Tuning a nanobody against an MBL fold metallo-hydrolase

The surface this nanobody covers is a mostly helical patch on an MBL fold metallo-hydrolase. Methionine, valine and leucine side chains make part of it hydrophobic, with a histidine and several charged residues alongside.

Target sequence: MKPKIEEIDFGKVVINGENYRDKDLIVYWDGTIETREKSHTFSEKDFKSILKKKPETVIISTGFYDCVKVDNMIDVLGRLHKVKVIKSRTQEACKTFNELEGKIAIFIHPTC

Starting nanobody: EVQLVESGGGLVQAGGSLRLSCVASGIDIADSTMAWYRQPPGNERDWVATILEGVAEYADSVKGRFTVSRDNAKNTLYLQMNSLEPEDTATYYCWDFDNDIWGQGTLVTVSS

All structures and binding effects here are inferred by computation, not observed in experiments. Residues are numbered sequentially along each chain, not by an antibody scheme.

At the start, all three of the nanobody's binding loops (CDR1, CDR2 and CDR3) touch the target, as do its framework residues Tyr37 and Trp47. Each variant is built from the best design so far and compared with it. Mutations are always in the binder.

1. Q: In CDR3, Phe97 rests against the target's Glu44, Lys48, Leu51, Leu77 and His81, and both it and Asp98 make backbone hydrogen bonds to that lysine. Suppose p.Phe97Tyr/p.Asp98Ser were present. Would the nanobody become a poorer binder?

A: Yes, a poorer one is predicted, and the variant cannot be placed reliably on the target. Tyrosine's hydroxyl may be unwelcome near the leucines, or the aspartate's charge may be missed, but the two effects cannot be separated.

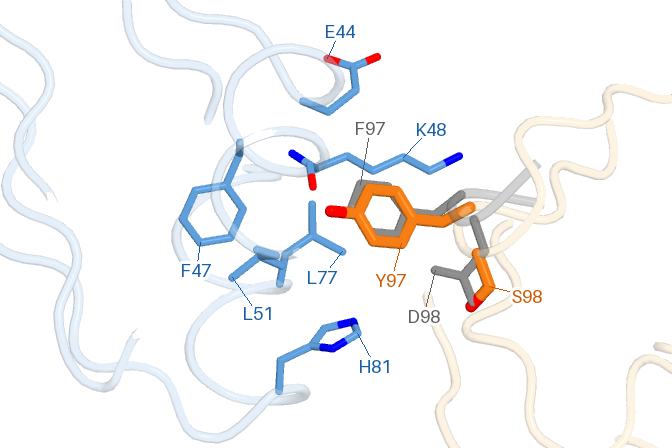
The p.Phe97Tyr/p.Asp98Ser sites, with old side chains in gray, new ones in orange, and target residues including Glu44, Lys48, Leu51, Leu77 and His81 in blue. Here and below, any dashes link polar atoms that lie close in one sampled model; the text counts only contacts that most of the models share.

2. Q: Ser32 in CDR1 has no lasting contact with the target. Is the p.Ser32Asp variant worse at binding than the best design so far?

A: No, it is predicted to be about equivalent. The aspartate finds no steady partner either, which may be why the added charge matters little. The starting design stays.

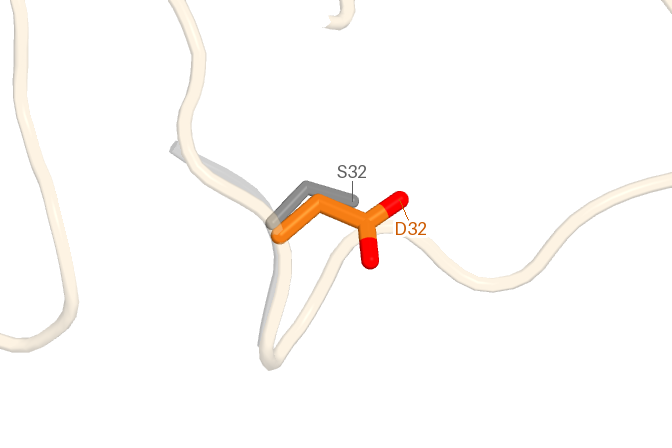
The p.Ser32Asp site, with no target residue near enough to draw.

3. Q: What does p.Phe97Asn, which replaces the CDR3 ring lying against the target's Leu51, Leu77 and their neighbors, do to binding?

A: It severely impairs predicted binding, and no dependable binding mode emerges. A small polar amide is probably a poor cover for these hydrophobic side chains.

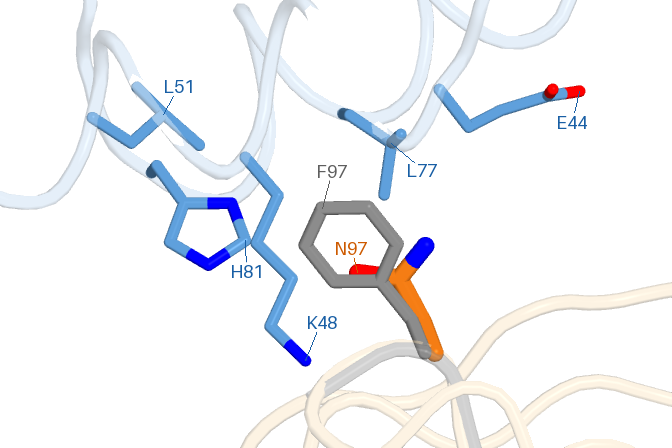
The p.Phe97Asn variant laid onto the earlier design's pose, beside target Glu44, Lys48, Leu51, Leu77 and His81.

4. Q: True or false: p.Phe97Ile, which trades the same ring for a branched aliphatic side chain, would favor binding.

A: False; computed binding is about the same, and phenylalanine stays. Ile97 keeps the backbone hydrogen bond to target Lys48 but leans on target Met73 instead of the ring's partners, while the binder's Thr33 loses its hydrogen bond to target His81. Set beside asparagine, this suggests that hydrophobic character matters more here than aromaticity.

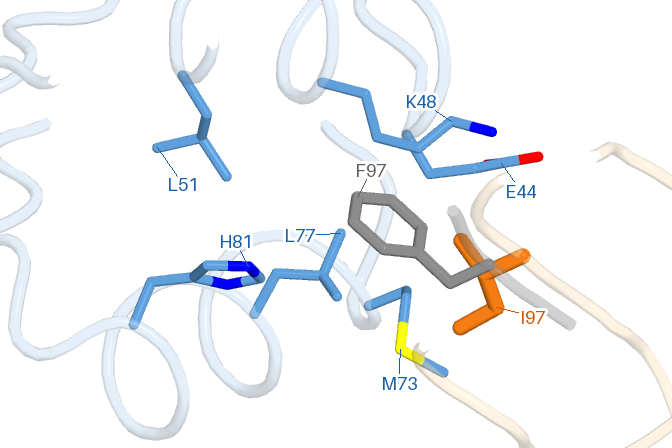
The p.Phe97Ile site among target Glu44, Lys48, Leu51, Met73, Leu77 and His81.

5. Q: Neither Ser32 in CDR1 nor Ala56 in CDR2 touches the target consistently. What consequence does p.Ser32Asp/p.Ala56Val have for binding?

A: Predicted binding becomes stronger, and both mutations are carried forward. Neither new residue makes a steady contact, so the contacts do not explain the gain. Because p.Ser32Asp alone is neutral, the cause could be the valine or the pairing.

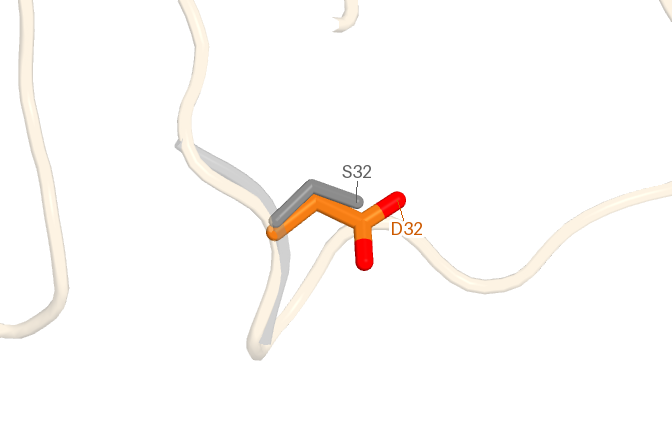
The p.Ser32Asp half of the pair, with no target residue close enough to show.

6. Q: Leu52 in CDR2 sits against the target's Leu80 and His81. Suppose p.Leu52Thr were present. Would the nanobody become a poorer binder?

A: Yes, a far poorer one in the prediction, with no convincing placement on the target. Threonine is shorter and branches right next to the backbone, so it may fail to reach those two residues.

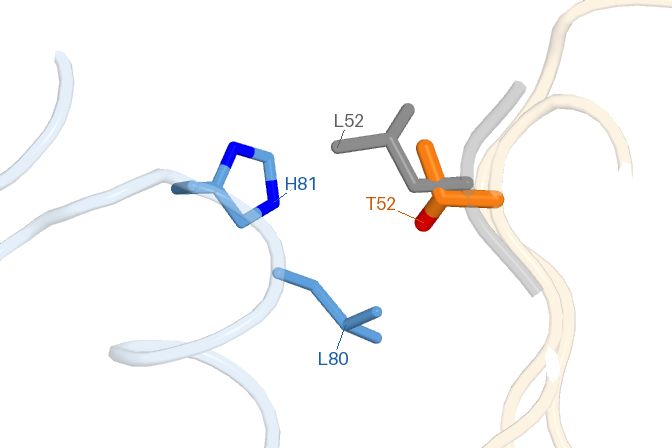
The p.Leu52Thr site beside target Leu80 and His81.

7. Q: Thr50 in CDR2 touches the target's Met73, Val76 and Leu80. Is the p.Thr50Asp variant worse at binding than the best design so far?

A: Yes, it is predicted to be much worse, and its position on the target is uncertain. Burying a carboxylate among nonpolar side chains probably strips away its water without offering a partner in return.

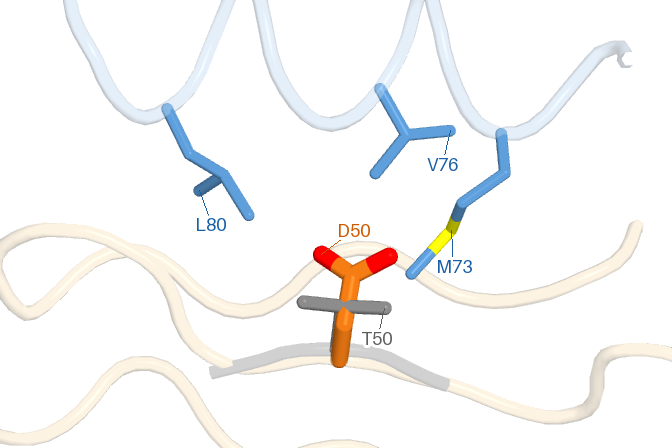
The p.Thr50Asp variant superimposed on the earlier design's pose, with target Met73, Val76 and Leu80.

8. Q: Ala35 in CDR1 only grazes the target's Met73. What does p.Ala35Leu do to binding?

A: It greatly impairs modelled binding and leaves no trustworthy pose. Leucine suits methionine chemically, so the likelier problem is space: the larger side chain may crowd the interface or the nanobody's own residues.

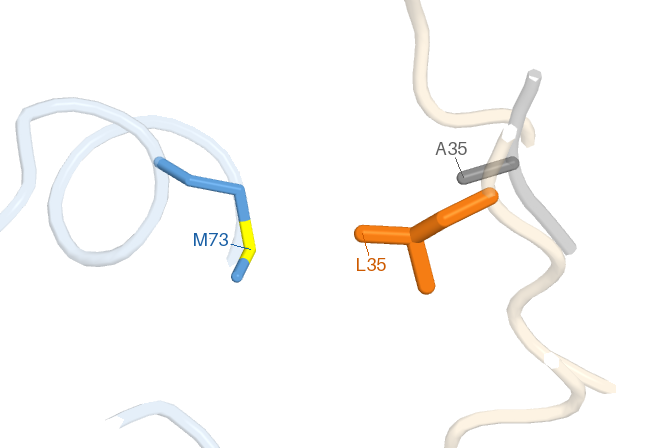
The p.Ala35Leu site next to target Met73.

9. Q: In the best design so far, CDR2's Thr50 meets target Met73, Val76 and Leu80, while CDR3's Phe97 meets target Lys48, Leu51 and Leu77. True or false: p.Thr50Ile/p.Phe97Ile would favor binding.

A: False; it is expected to disfavor binding strongly, and no clear arrangement of the complex emerges. Extra bulk at position 50 is a plausible cause, since p.Phe97Ile alone is tolerated. That result comes from the starting design, however, so the blame remains uncertain.

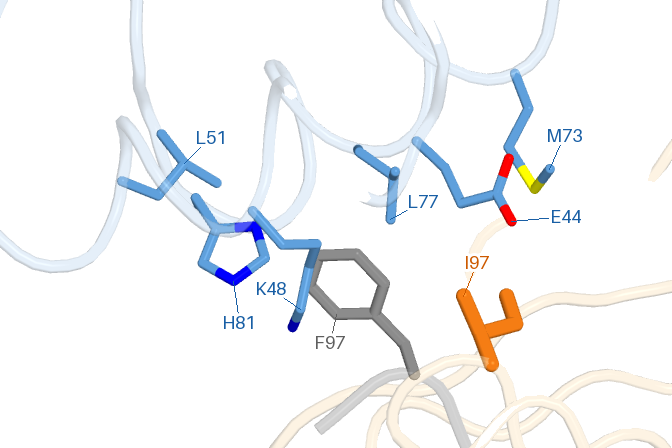
The p.Phe97Ile half of the pair, with target Glu44, Lys48, Leu51, Met73, Leu77 and His81.

10. Q: Glu57 in CDR2 lies along the target's Val76 and Leu80 and forms a salt bridge with its Arg79. What consequence does p.Glu57Phe have for binding?

A: Computed binding becomes much weaker, without a reliable pose. A phenyl ring could in principle cover the nonpolar residues, but it cannot keep the salt bridge, which may be an important anchor.

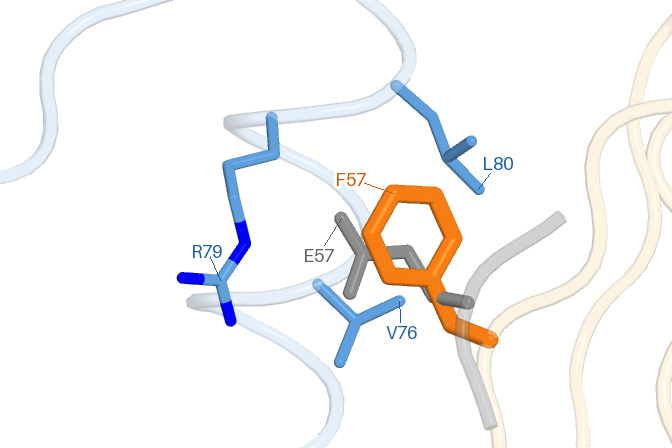
The p.Glu57Phe site with target Val76, Arg79 and Leu80.

11. Q: Suppose p.Leu52Ala were present, leaving a methyl group where CDR2's leucine meets target Leu80 and His81. Would the nanobody become a poorer binder?

A: Yes, a much poorer one is predicted, and the model settles on no firm placement. Alanine is probably too short to supply the leucine's packing.

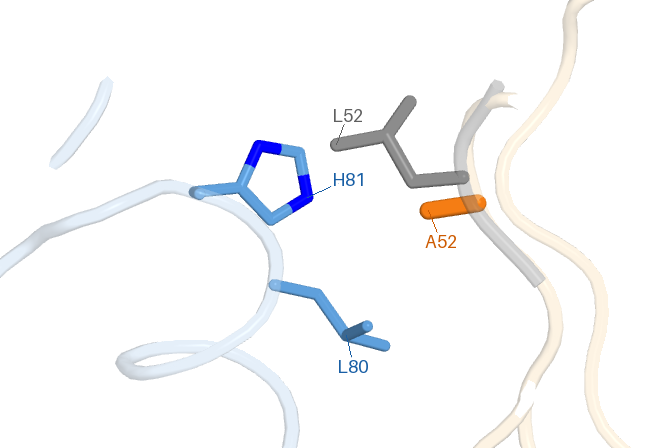
The p.Leu52Ala site facing target Leu80 and His81.

12. Q: The p.Leu52Gly variant has no side chain at that CDR2 contact with target Leu80 and His81. Is it worse at binding than the best design so far?

A: Yes, it is predicted to be worse, again with an uncertain pose. Lost packing is the likely reason, though the contacts do not explain why the drop is smaller than with alanine.

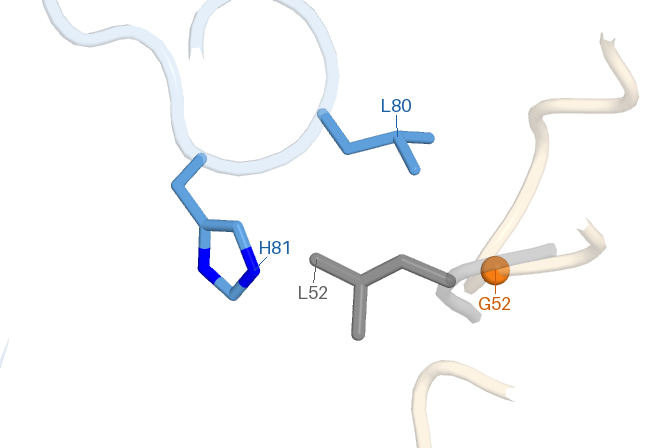
The p.Leu52Gly site near target Leu80 and His81.

13. Q: What does p.Leu52Ile, which offers target Leu80 and His81 an isomer of the CDR2 leucine they touch, do to binding?

A: It sharply impairs predicted binding, and no well-defined complex results. Size and hydrophobicity hardly change, which points to shape. Like threonine, isoleucine branches next to the backbone, and that may fit poorly here.

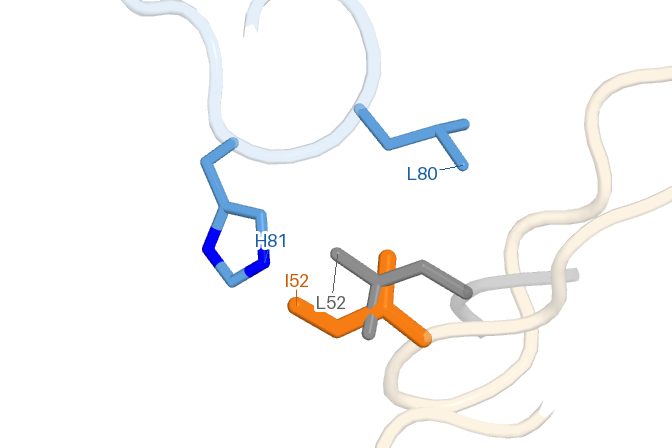
The p.Leu52Ile site alongside target Leu80 and His81.

14. Q: True or false: p.Leu52Arg, which puts a long, positively charged side chain at the same contact with target Leu80 and His81, would favor binding.

A: True, according to the prediction, and the mutation is kept. Arg52 still lies against both residues and adds a hydrogen bond to the backbone of target Leu80. Its flexible hydrocarbon stem probably stands in for leucine, while its tip supplies a polar interaction that leucine cannot.

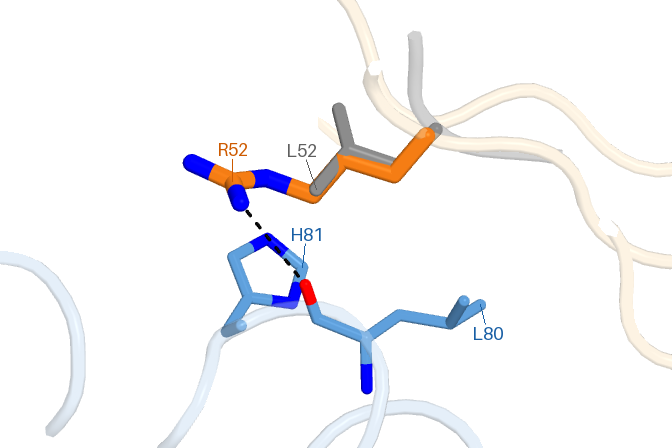
The p.Leu52Arg site with target Leu80 and His81.

15. Q: Val55 in CDR2 also touches the target's Leu80. What consequence does p.Val55Asp have for binding?

A: Modelled binding becomes stronger, and this is now the best design so far. Asp55 exchanges the leucine contact for a salt bridge with Lys82, in a loop of the target. Unlike the aspartate tried at position 50, it has an identifiable opposite charge to pair with, which probably accounts for the difference.

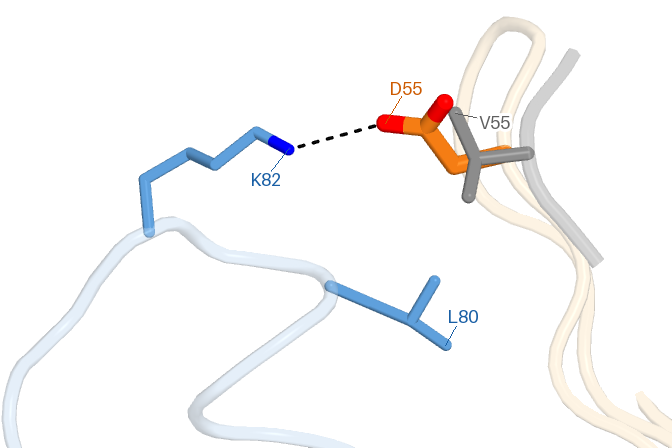
The p.Val55Asp site with target Leu80 and Lys82.

16. Q: Trp95 in CDR3 rests against the target's Glu44. Suppose p.Trp95Asn were present. Would the nanobody become a poorer binder?

A: No, a better one is predicted, and the mutation is carried forward. Asn95 has no steady target contact. The binder's Arg52 also loses a hydrogen bond to target His81, and its Phe97 loses contact with target Glu44. These losses do not explain the gain, although removing a bulky ring might let the surfaces settle together differently.

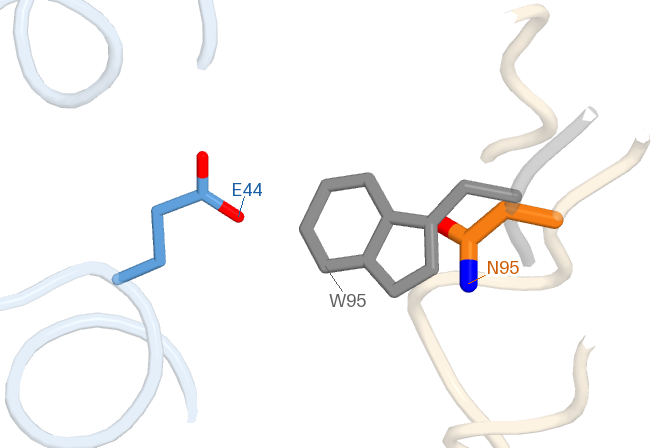
The p.Trp95Asn site beside target Glu44.

17. Q: Asp100 in CDR3, which pairs with target Lys45 in the starting design, now only brushes target Lys48. Is the p.Asp100Ser variant worse at binding than the best design so far?

A: No, it is computed to be roughly equivalent, and it is not adopted. Ser100 forms a hydrogen bond to target Lys48, perhaps making up for the lost attraction between charges.

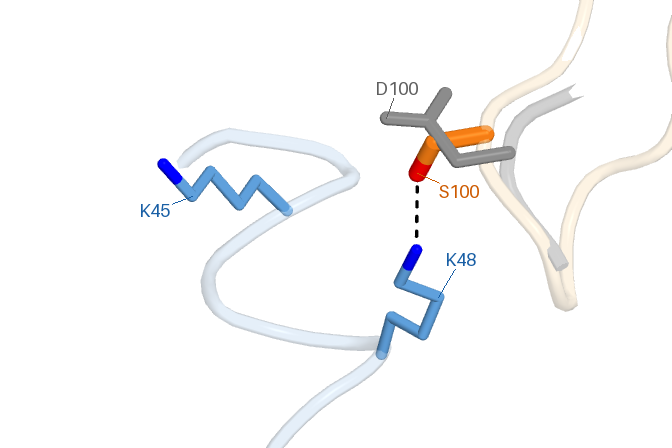
The p.Asp100Ser site with target Lys45 and Lys48.

The best design overall is variant 16, which carries p.Ser32Asp/p.Leu52Arg/p.Val55Asp/p.Ala56Val/p.Trp95Asn. It is predicted to bind far better than the starting nanobody, and its interface is modelled with confidence.

Final nanobody: EVQLVESGGGLVQAGGSLRLSCVASGIDIADDTMAWYRQPPGNERDWVATIREGDVEYADSVKGRFTVSRDNAKNTLYLQMNSLEPEDTATYYCNDFDNDIWGQGTLVTVSS

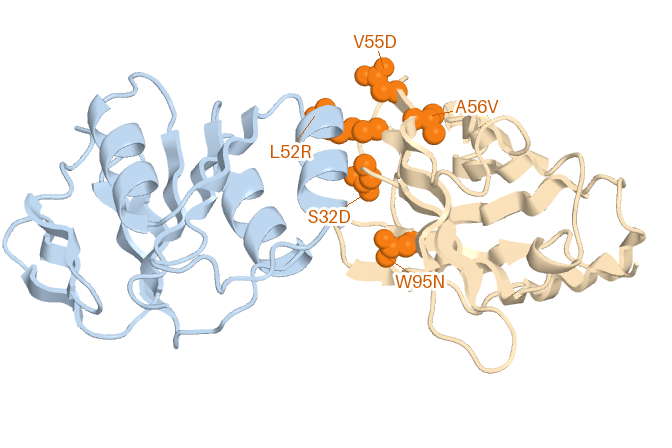
The whole final complex, with the target in pale blue, the binder in pale orange, and side chains that differ from the start as orange spheres.

So what does this target want? The predictions favor a binder that covers its hydrophobic patch and pairs with the charges beside it. CDR2 carries much of that interface. The binder's compact Thr50 and long Arg52 meet target Leu80, with the arginine also bonding to its backbone. Acidic side chains at binder positions 55 and 57 pair with target Lys82 and Arg79, respectively.

In CDR3, the predictions favor a hydrophobic residue at 97, where phenylalanine covers target Lys48, Leu51, Leu77 and His81, and asparagine over tryptophan at 95. Three unmutated binder residues complete the modelled interface: Thr33 and Tyr37 form hydrogen bonds to target His81 and Glu44, respectively, and Trp47 covers target Met73 and Val76.

The predictions argue against short or beta-branched side chains at binder position 52, aspartate at 50, leucine at 35, phenylalanine at 57 and a small polar residue at 97. Even beside the hydrophobic patch, they favor matching shape and charge over simply adding nonpolar bulk.